A nanobody against a nitrogenase-associated protein

The target was a nitrogenase-associated protein from Alphaproteobacteria, and the sequence used may represent a single domain of it. The site lay across helices and neighbouring loops, where alanine, valine and leucine side chains sat alongside several acidic residues. The binder was a nanobody of 113 residues.

Target sequence: MTEVIFYGLSGCTANAKQKLQLQAAGHTLVERDLAVEPLTAETLRPFFEDRPVEDWFNRRAAAVKTGAVKPDELDEESALAALLADRDLIRRPLLQVGADRKAGFDPNTLHAWIGLTASGESCDDKHSRGTCDHGHHHFPKQG

Starting nanobody: DVQLVESGGGLVQPGGSLRLSCAASESIANVFLLAWYRQGPGEQRELVAVILDNGGTDYADSVKGRFTISRDNAKNMVYLLMSNLRPEDTAVYYCNRSSKGPWGQGTQVTVSS

In silico complex, binder last:
Amino acid sequence: MTEVIFYGLSGCTANAKQKLQLQAAGHTLVERDLAVEPLTAETLRPFFEDRPVEDWFNRRAAAVKTGAVKPDELDEESALAALLADRDLIRRPLLQVGADRKAGFDPNTLHAWIGLTASGESCDDKHSRGTCDHGHHHFPKQG
Amino acid sequence: DVQLVESGGGLVQPGGSLRLSCAASESIANVFLLAWYRQGPGEQRELVAVILDNGGTDYADSVKGRFTISRDNAKNMVYLLMSNLRPEDTAVYYCNRSSKGPWGQGTQVTVSS
């Protein structure tokens, strides 16, 4: 059981499902709205850890799906500026537990990190969960 | 493939204002990100402001509240309105669609103290 700060967007059905999964695992949520959160490049950058810039973007955003965003042409500074200029582009949810920050909802990573199975259930559910997408509410749930 | 030509630089006193222009050789309507960068004497190039195709903007902390980026897709222009200029704003200013280049000639802004 841990306190998880969950940064998501209102109306995102995948975020709603992800919050329920975290609560079922026994975690307490503090919810933040990405649209209005006073993020800066300095507060946003740690959520992406050592992942390449292309992984910082919401893969379901129109600009990403059409190829308008070309991550290979962005450095970290311009990528962060783009994400702050349009919060819908941020890969979500952003999750924070103490000093640890992560982006996206990868069930295997989250299970290893903080646990994601409901109390009394078997660990090691190998099926992945979807991530939230702008304008699209379905994701592959299983890997 | 878009050529971007910067202009409008010059010598200005602290506290002054200046508007930089960036003329594109072809349509910028479908260009996702356009930005201004600057490079001061002996410094690395840094991002100053971005503007997205949907009008979203972001600024470096050092220029927030003083600089305004805009784009005019009909004229294929990007602008940087700079106000309350300080000596530390002295740099060559570049317009680009990519942080990795290629870079144009830039336009020199000098703020004399």
């Amino acid at each position: 059981m841990t306190e998880v700060i969950f940064y998501g967007l209102s109306g995102c059905t995948a975020n709603a499902k992800q919050k329920l999964q975290l609560q079922a695992a026994g975690h307490t949520l503090v919810e933040r709205d990405l649209a209005v959160e006073p993020l800066t490049a300095e507060t946003l950058r740690p959520f992406f850890e050592d992942r390449p810039v292309e992984d910082w973007f919401n893969r379901r955003a129109a600009a990403v799906k059409t190829g308008a965003v070309k991550p290979d042409e962005l450095d970290e500074e311009s990528a962060l500026a783009a994400l702050l200029a349009d919060r819908d582009l941020i890969r979500r949810p952003l999750l924070q537990v103490g000093a640890d920050r992560k982006a996206g909802f990868d069930p295997n990573t989250l299970h290893a990190w903080i646990g994601l199975t409901a109390s009394g259930e078997s660990c090691d559910d190998k099926h992945s969960r979807g991530t939230c997408d702008h304008g699209h509410h379905h994701f592959p749930k299983q890997g | 493939d878009v050529q971007l030509v910067e202009s409008g630089g010059g010598l200005v006193q602290p506290g002054g204002s200046l508007r930089l222009s960036c003329a594109a050789s072809e349509s910028i309507a479908n260009v996702f990100l356009l930005a201004w960068y600057r490079q001061g004497p002996g410094e690395q190039r840094e991002l100053v402001a971005v503007i997205l195709d949907n009008g979203g903007t972001d600024y470096a902390d050092s220029v927030k509240g003083r600089f305004t980026i805009s784009r005019d897709n009909a004229k294929n222009m990007v602008y940087l309105l700079m106000s309350n200029l300080r000596p530390e704003d002295t740099a060559v200013y570049y317009c680009n669609r990519s942080s990795k280049g290629p870079w144009g000639q830039g336009t020199q802004v000098t703020v004399s103290s």

All structures and outcomes described here came from computed models of the complex, and none was measured. Residues are numbered sequentially along each chain, not by an antibody scheme.

In the starting model, the nanobody's first two binding loops, CDR1 and CDR2, covered a mostly nonpolar surface that included target A81, A82, A85 and L89, with binder N54 hydrogen-bonded to target D86. CDR3 met the more polar stretch around target D72, E73 and D75, and binder framework residue L47 lay against target E77. This design served as the first running best.

The first step was K100L in CDR3, where the lysine hydrogen-bonded to the backbone of target D72 and rested against D72 and E73. The result was a large predicted loss. The variant could not be placed reliably on the target, so its contacts were unknown. A leucine side chain has neither a hydrogen-bond donor nor a positive charge, and both probably mattered beside this acidic loop.

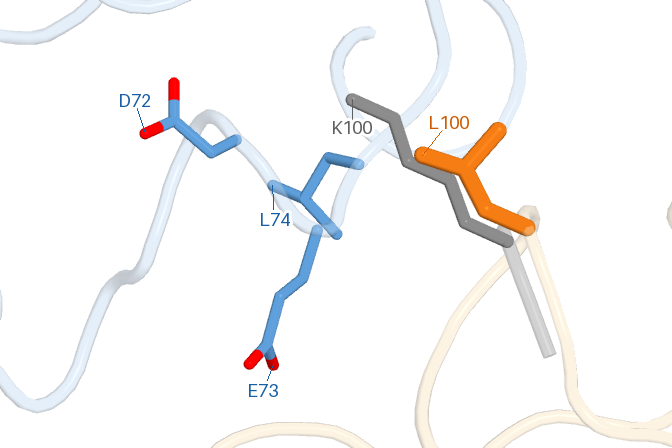
K100L is overlaid on the earlier design's pose, with the old side chain in gray, the new one in orange and target D72, E73 and L74 in blue. The close-ups each come from a single predicted structure, whose polar contacts are dashed; the text goes by what most predictions agree on, which may be fewer bonds.

Next came G56N, at a CDR2 glycine that only grazed target A85. This swap was predicted to be highly damaging, and it yielded no dependable model of the complex. So slight an original contact did not explain the result. The loop may have needed the backbone freedom or the small size of glycine.

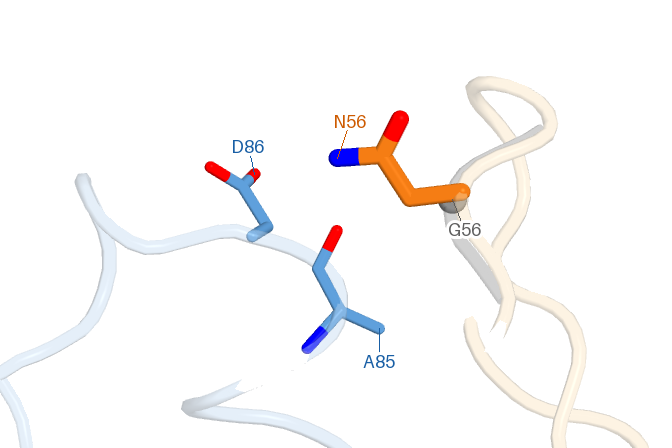
G56N is superimposed on the earlier design's pose near target A85 and D86.

The swap S98N lengthened a CDR3 side chain at a position that hydrogen-bonded to the backbone of target E73. A large predicted loss followed, with the nanobody's placement left uncertain. Asparagine can also form hydrogen bonds, but its longer reach and different geometry may have been a poor match for a partner fixed in the target's main chain.

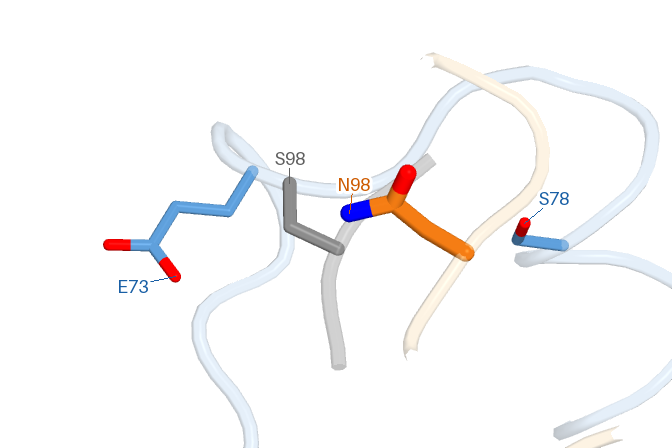
S98N is shown with target E73 and S78.

In CDR2, V50E put a carboxylate where valine had rested on target A81. The predicted loss was large, and no trustworthy binding arrangement emerged. The methyl group of alanine offers nothing to compensate a charge removed from water, so glutamate was probably costly to bury against this helix.

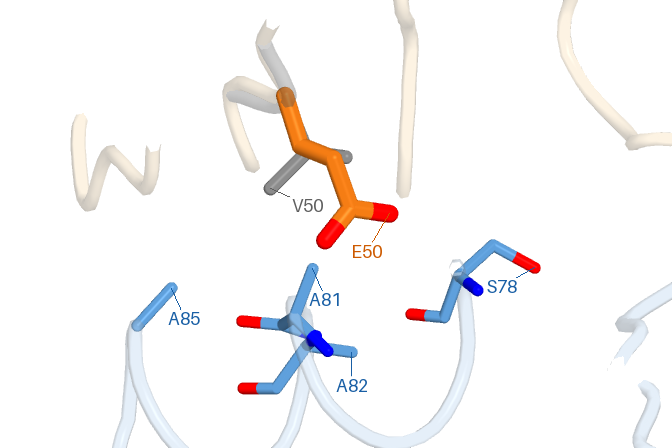
V50E is laid over the earlier design's pose beside target S78, A81, A82 and A85.

The following step, L52V, shortened a CDR2 leucine that lay against target A82 and A85. It was predicted to be severely damaging, and the modelling did not settle on a reliable complex. Valine is still nonpolar, but it branches closer to the backbone and may have been unable to reach such small target side chains.

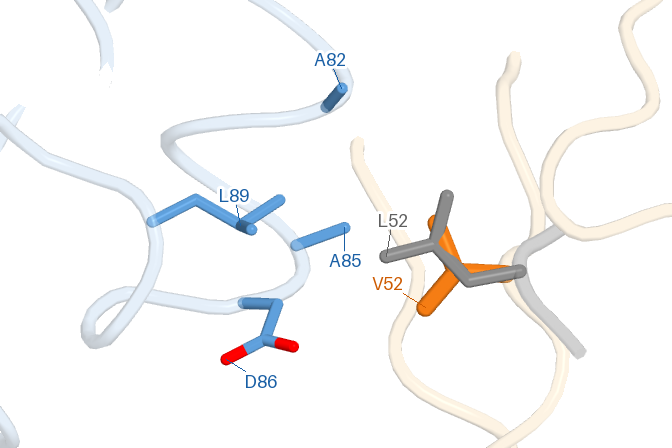
L52V appears with target A82, A85, D86 and L89.

With S98L, a nonpolar residue replaced the CDR3 serine that bonded to the backbone of target E73. This brought a large predicted loss, and the starting design remained the running best. No new contacts could be assigned with confidence. Since asparagine and leucine fared alike, the position seemed to favor the small size of serine, its hydroxyl, or both.

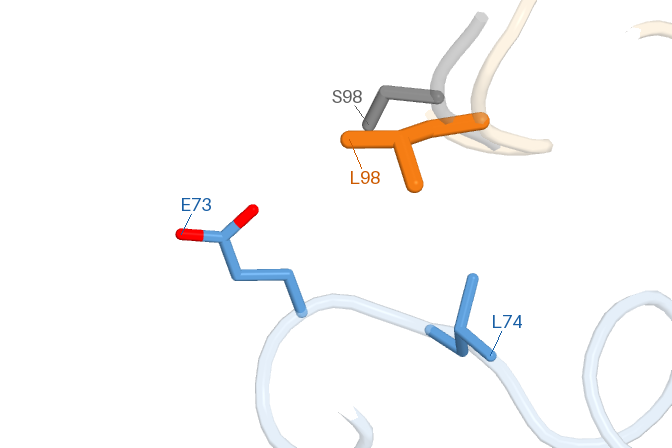
S98L is drawn next to target E73 and L74.

The swap D58Y changed a CDR2 aspartate that sat against target L84 and A85. It gave a large predicted gain and was carried forward in the new running best. The tyrosine kept those contacts and also reached target A81. Its broad ring probably covered this nonpolar helix face better than a short, charged side chain could, and removing a negative charge near an acidic site may have helped as well.

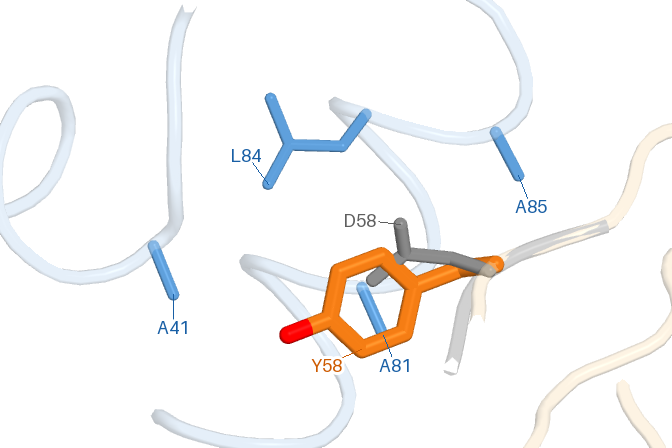
D58Y is shown among target A41, A81, L84 and A85.

On that background, T57M altered the adjacent CDR2 threonine, which made only glancing contact with target A85. The swap was predicted to be tolerated, with no clear gain, and was not kept. Methionine likewise just brushed A85, suggesting that its extra length found no useful surface.

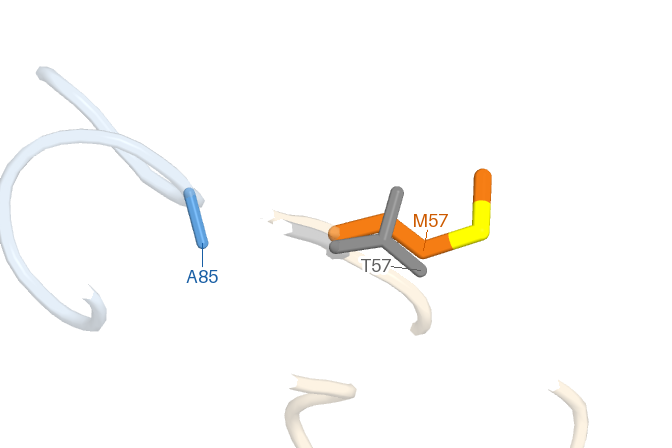
T57M is pictured beside target A85.

The next step, T57S, removed a methyl group from the same threonine at the fringe of target A85. The prediction was essentially unchanged, and the running best retained threonine. Serine made the same marginal contact. With both a longer and a smaller residue tolerated, this side chain appeared to contribute little to recognition.

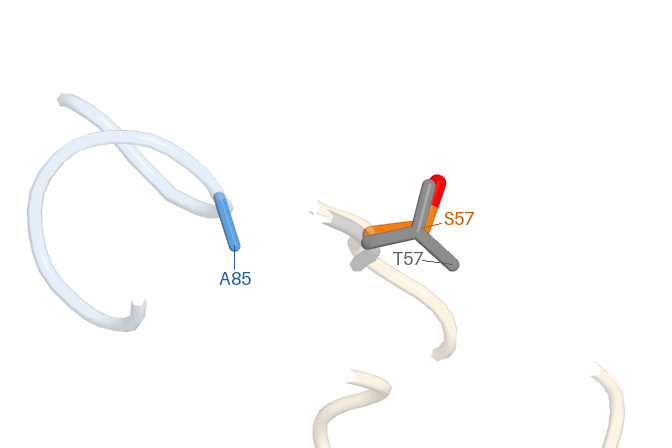
T57S is shown near target A85.

In CDR3, G101S added a side chain to a glycine that had no persistent contact with the target. It was predicted to be advantageous, and the running best now carried D58Y+G101S. Serine made no lasting contact either, so the contacts did not account for the gain. One possibility was that it restricted the loop and steadied the neighbouring binder residues S98, S99 and K100.

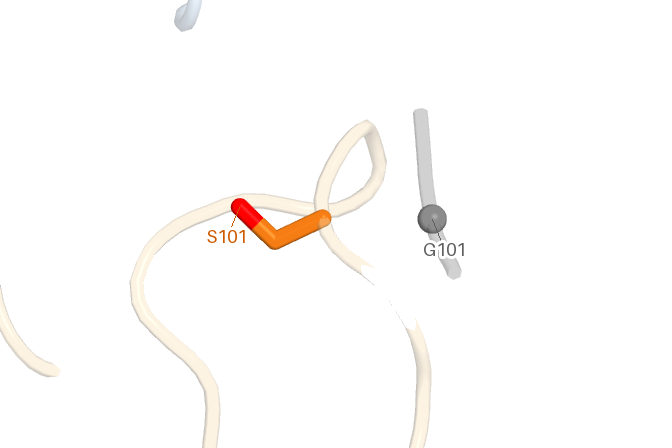
G101S is shown with no target residue near enough to be drawn.

The swap F32K replaced a CDR1 phenylalanine that, in the running best, nestled among target A68, V69, A82 and L89. The outcome was a large predicted loss. Lysine still touched A68 and V69 but gave up A82 and L89, and binder L52 also lost its contact with A82. Hydrogen bonds appeared from binder Y37 to target S78 and from the backbone of binder L47 to target E77, without making up the difference. The aromatic ring had probably bridged the target's loop and helices in a way that a slender, charged chain could not.

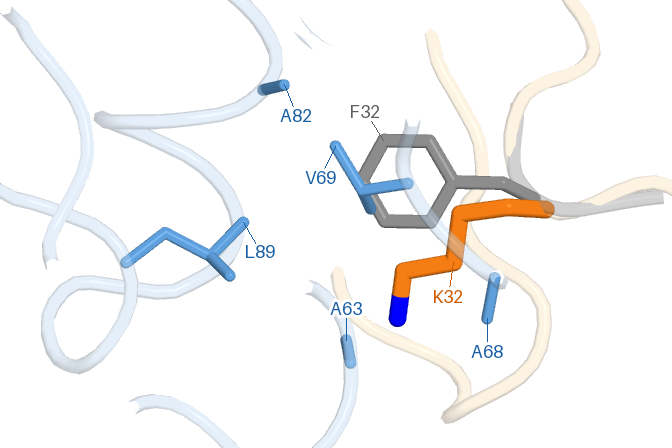
F32K is drawn with target A63, A68, V69, A82 and L89.

Y58D then put aspartate back in place of the CDR2 tyrosine, which by this stage lay on target A81 and L84. This was predicted to be strongly damaging. Aspartate touched L84 and A85 but no longer engaged A81. Tyrosine was thus favored both with and without G101S, which supported the inference that this patch suited a large, uncharged ring.

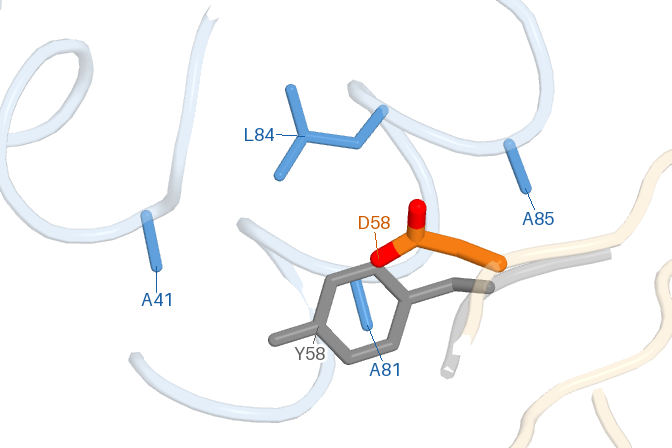
Y58D appears alongside target A41, A81, L84 and A85.

The step G56V placed a branched side chain on the CDR2 glycine that skimmed target A85. A large predicted loss resulted. Valine itself hardly touched A85, but contacts shifted elsewhere. Binder L33 gained contact with target A81 and A82, and binder R45 formed a salt bridge with target E77. Meanwhile binder F32 and L52 came off A82, and binder L47 no longer rested on E77. Taken with G56N, this suggested that these side chains disturbed the shape of CDR2 and hence the seating of the nanobody.

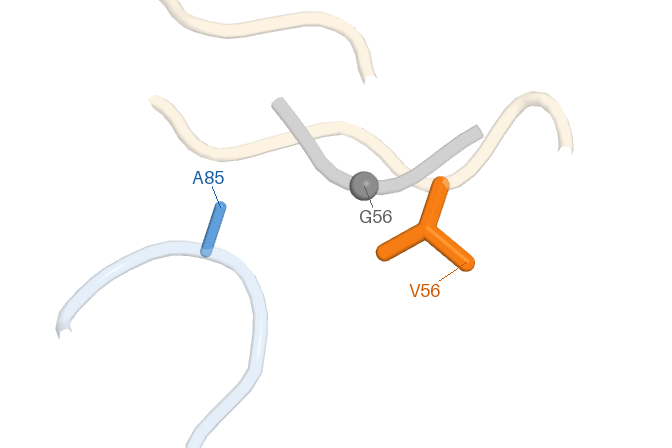
G56V is pictured with target A85.

In CDR1, L33V trimmed a leucine that lightly brushed target L74, S78 and A82 in the running best. It gave a predicted loss, though a smaller one than the other damaging swaps. Valine kept faint contact with L74 and A82. Binder Y58 gained contact with target A85, while binder F32 lost its hold on A82. The leucine may have acted mainly by supporting the adjacent phenylalanine.

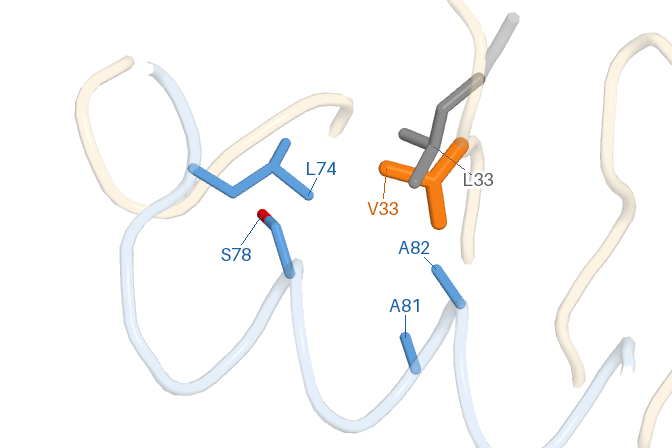
L33V is shown with target L74, S78, A81 and A82.

The swap K100D reversed the charge of the CDR3 lysine, which now hydrogen-bonded to the backbone of target D72 and lay along target E73 and D75. It was predicted to be highly damaging. Aspartate lost the hydrogen bond and scarcely reached D72 and E73, whose negative charges probably repelled it. Because neutral leucine had also brought a large predicted loss, lysine seemed to supply favorable interactions of its own.

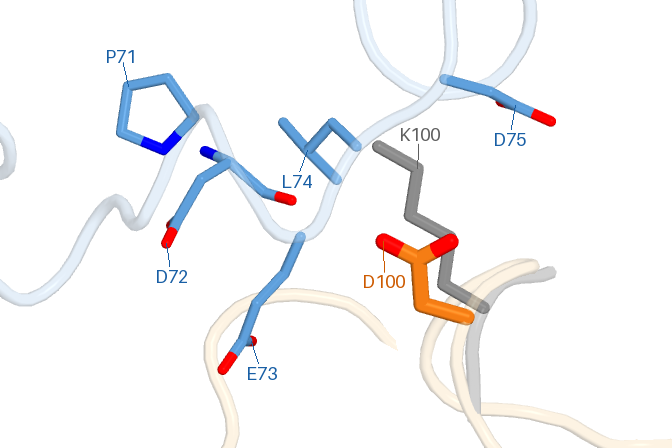
K100D is drawn beside target P71, D72, E73, L74 and D75.

The best design overall was D58Y+G101S, which showed a large predicted gain over the starting nanobody and had a confidently modelled interface.

Final nanobody: DVQLVESGGGLVQPGGSLRLSCAASESIANVFLLAWYRQGPGEQRELVAVILDNGGTYYADSVKGRFTISRDNAKNMVYLLMSNLRPEDTAVYYCNRSSKSPWGQGTQVTVSS

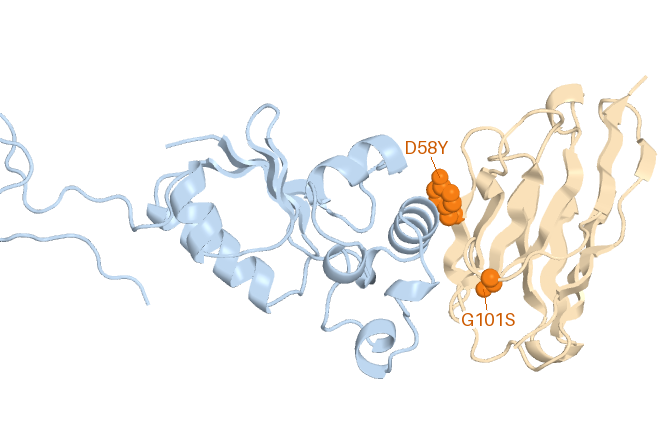
The whole final complex is shown with the target in pale blue, the binder in pale orange and the side chains of D58Y+G101S as orange spheres.

For this target, the predictions favored a binder that covered the alanine-rich surface with nonpolar side chains of sufficient reach. Binder F32 spanned target A68, V69, A82 and L89, while binder V50, L52 and Y58 covered the helix from target A81 to A85. Along the acidic loop, the preferred binder residues were a small hydrogen-bonding serine at 98 and a long, positive lysine at 100. Binder N54 and S99 hydrogen-bonded to target D86 and D75, respectively, and binder L47 lay against target E77, although these positions were never varied.

Among binder positions with little direct contact, the models favored leucine at 33, glycine at 56 and serine at 101, and were indifferent to the swaps at 57. They argued against lysine at 32, acidic residues at 50, 58 or 100, and a nonpolar replacement for K100. They also disfavored shortening L33 or L52 and enlarging G56 or S98.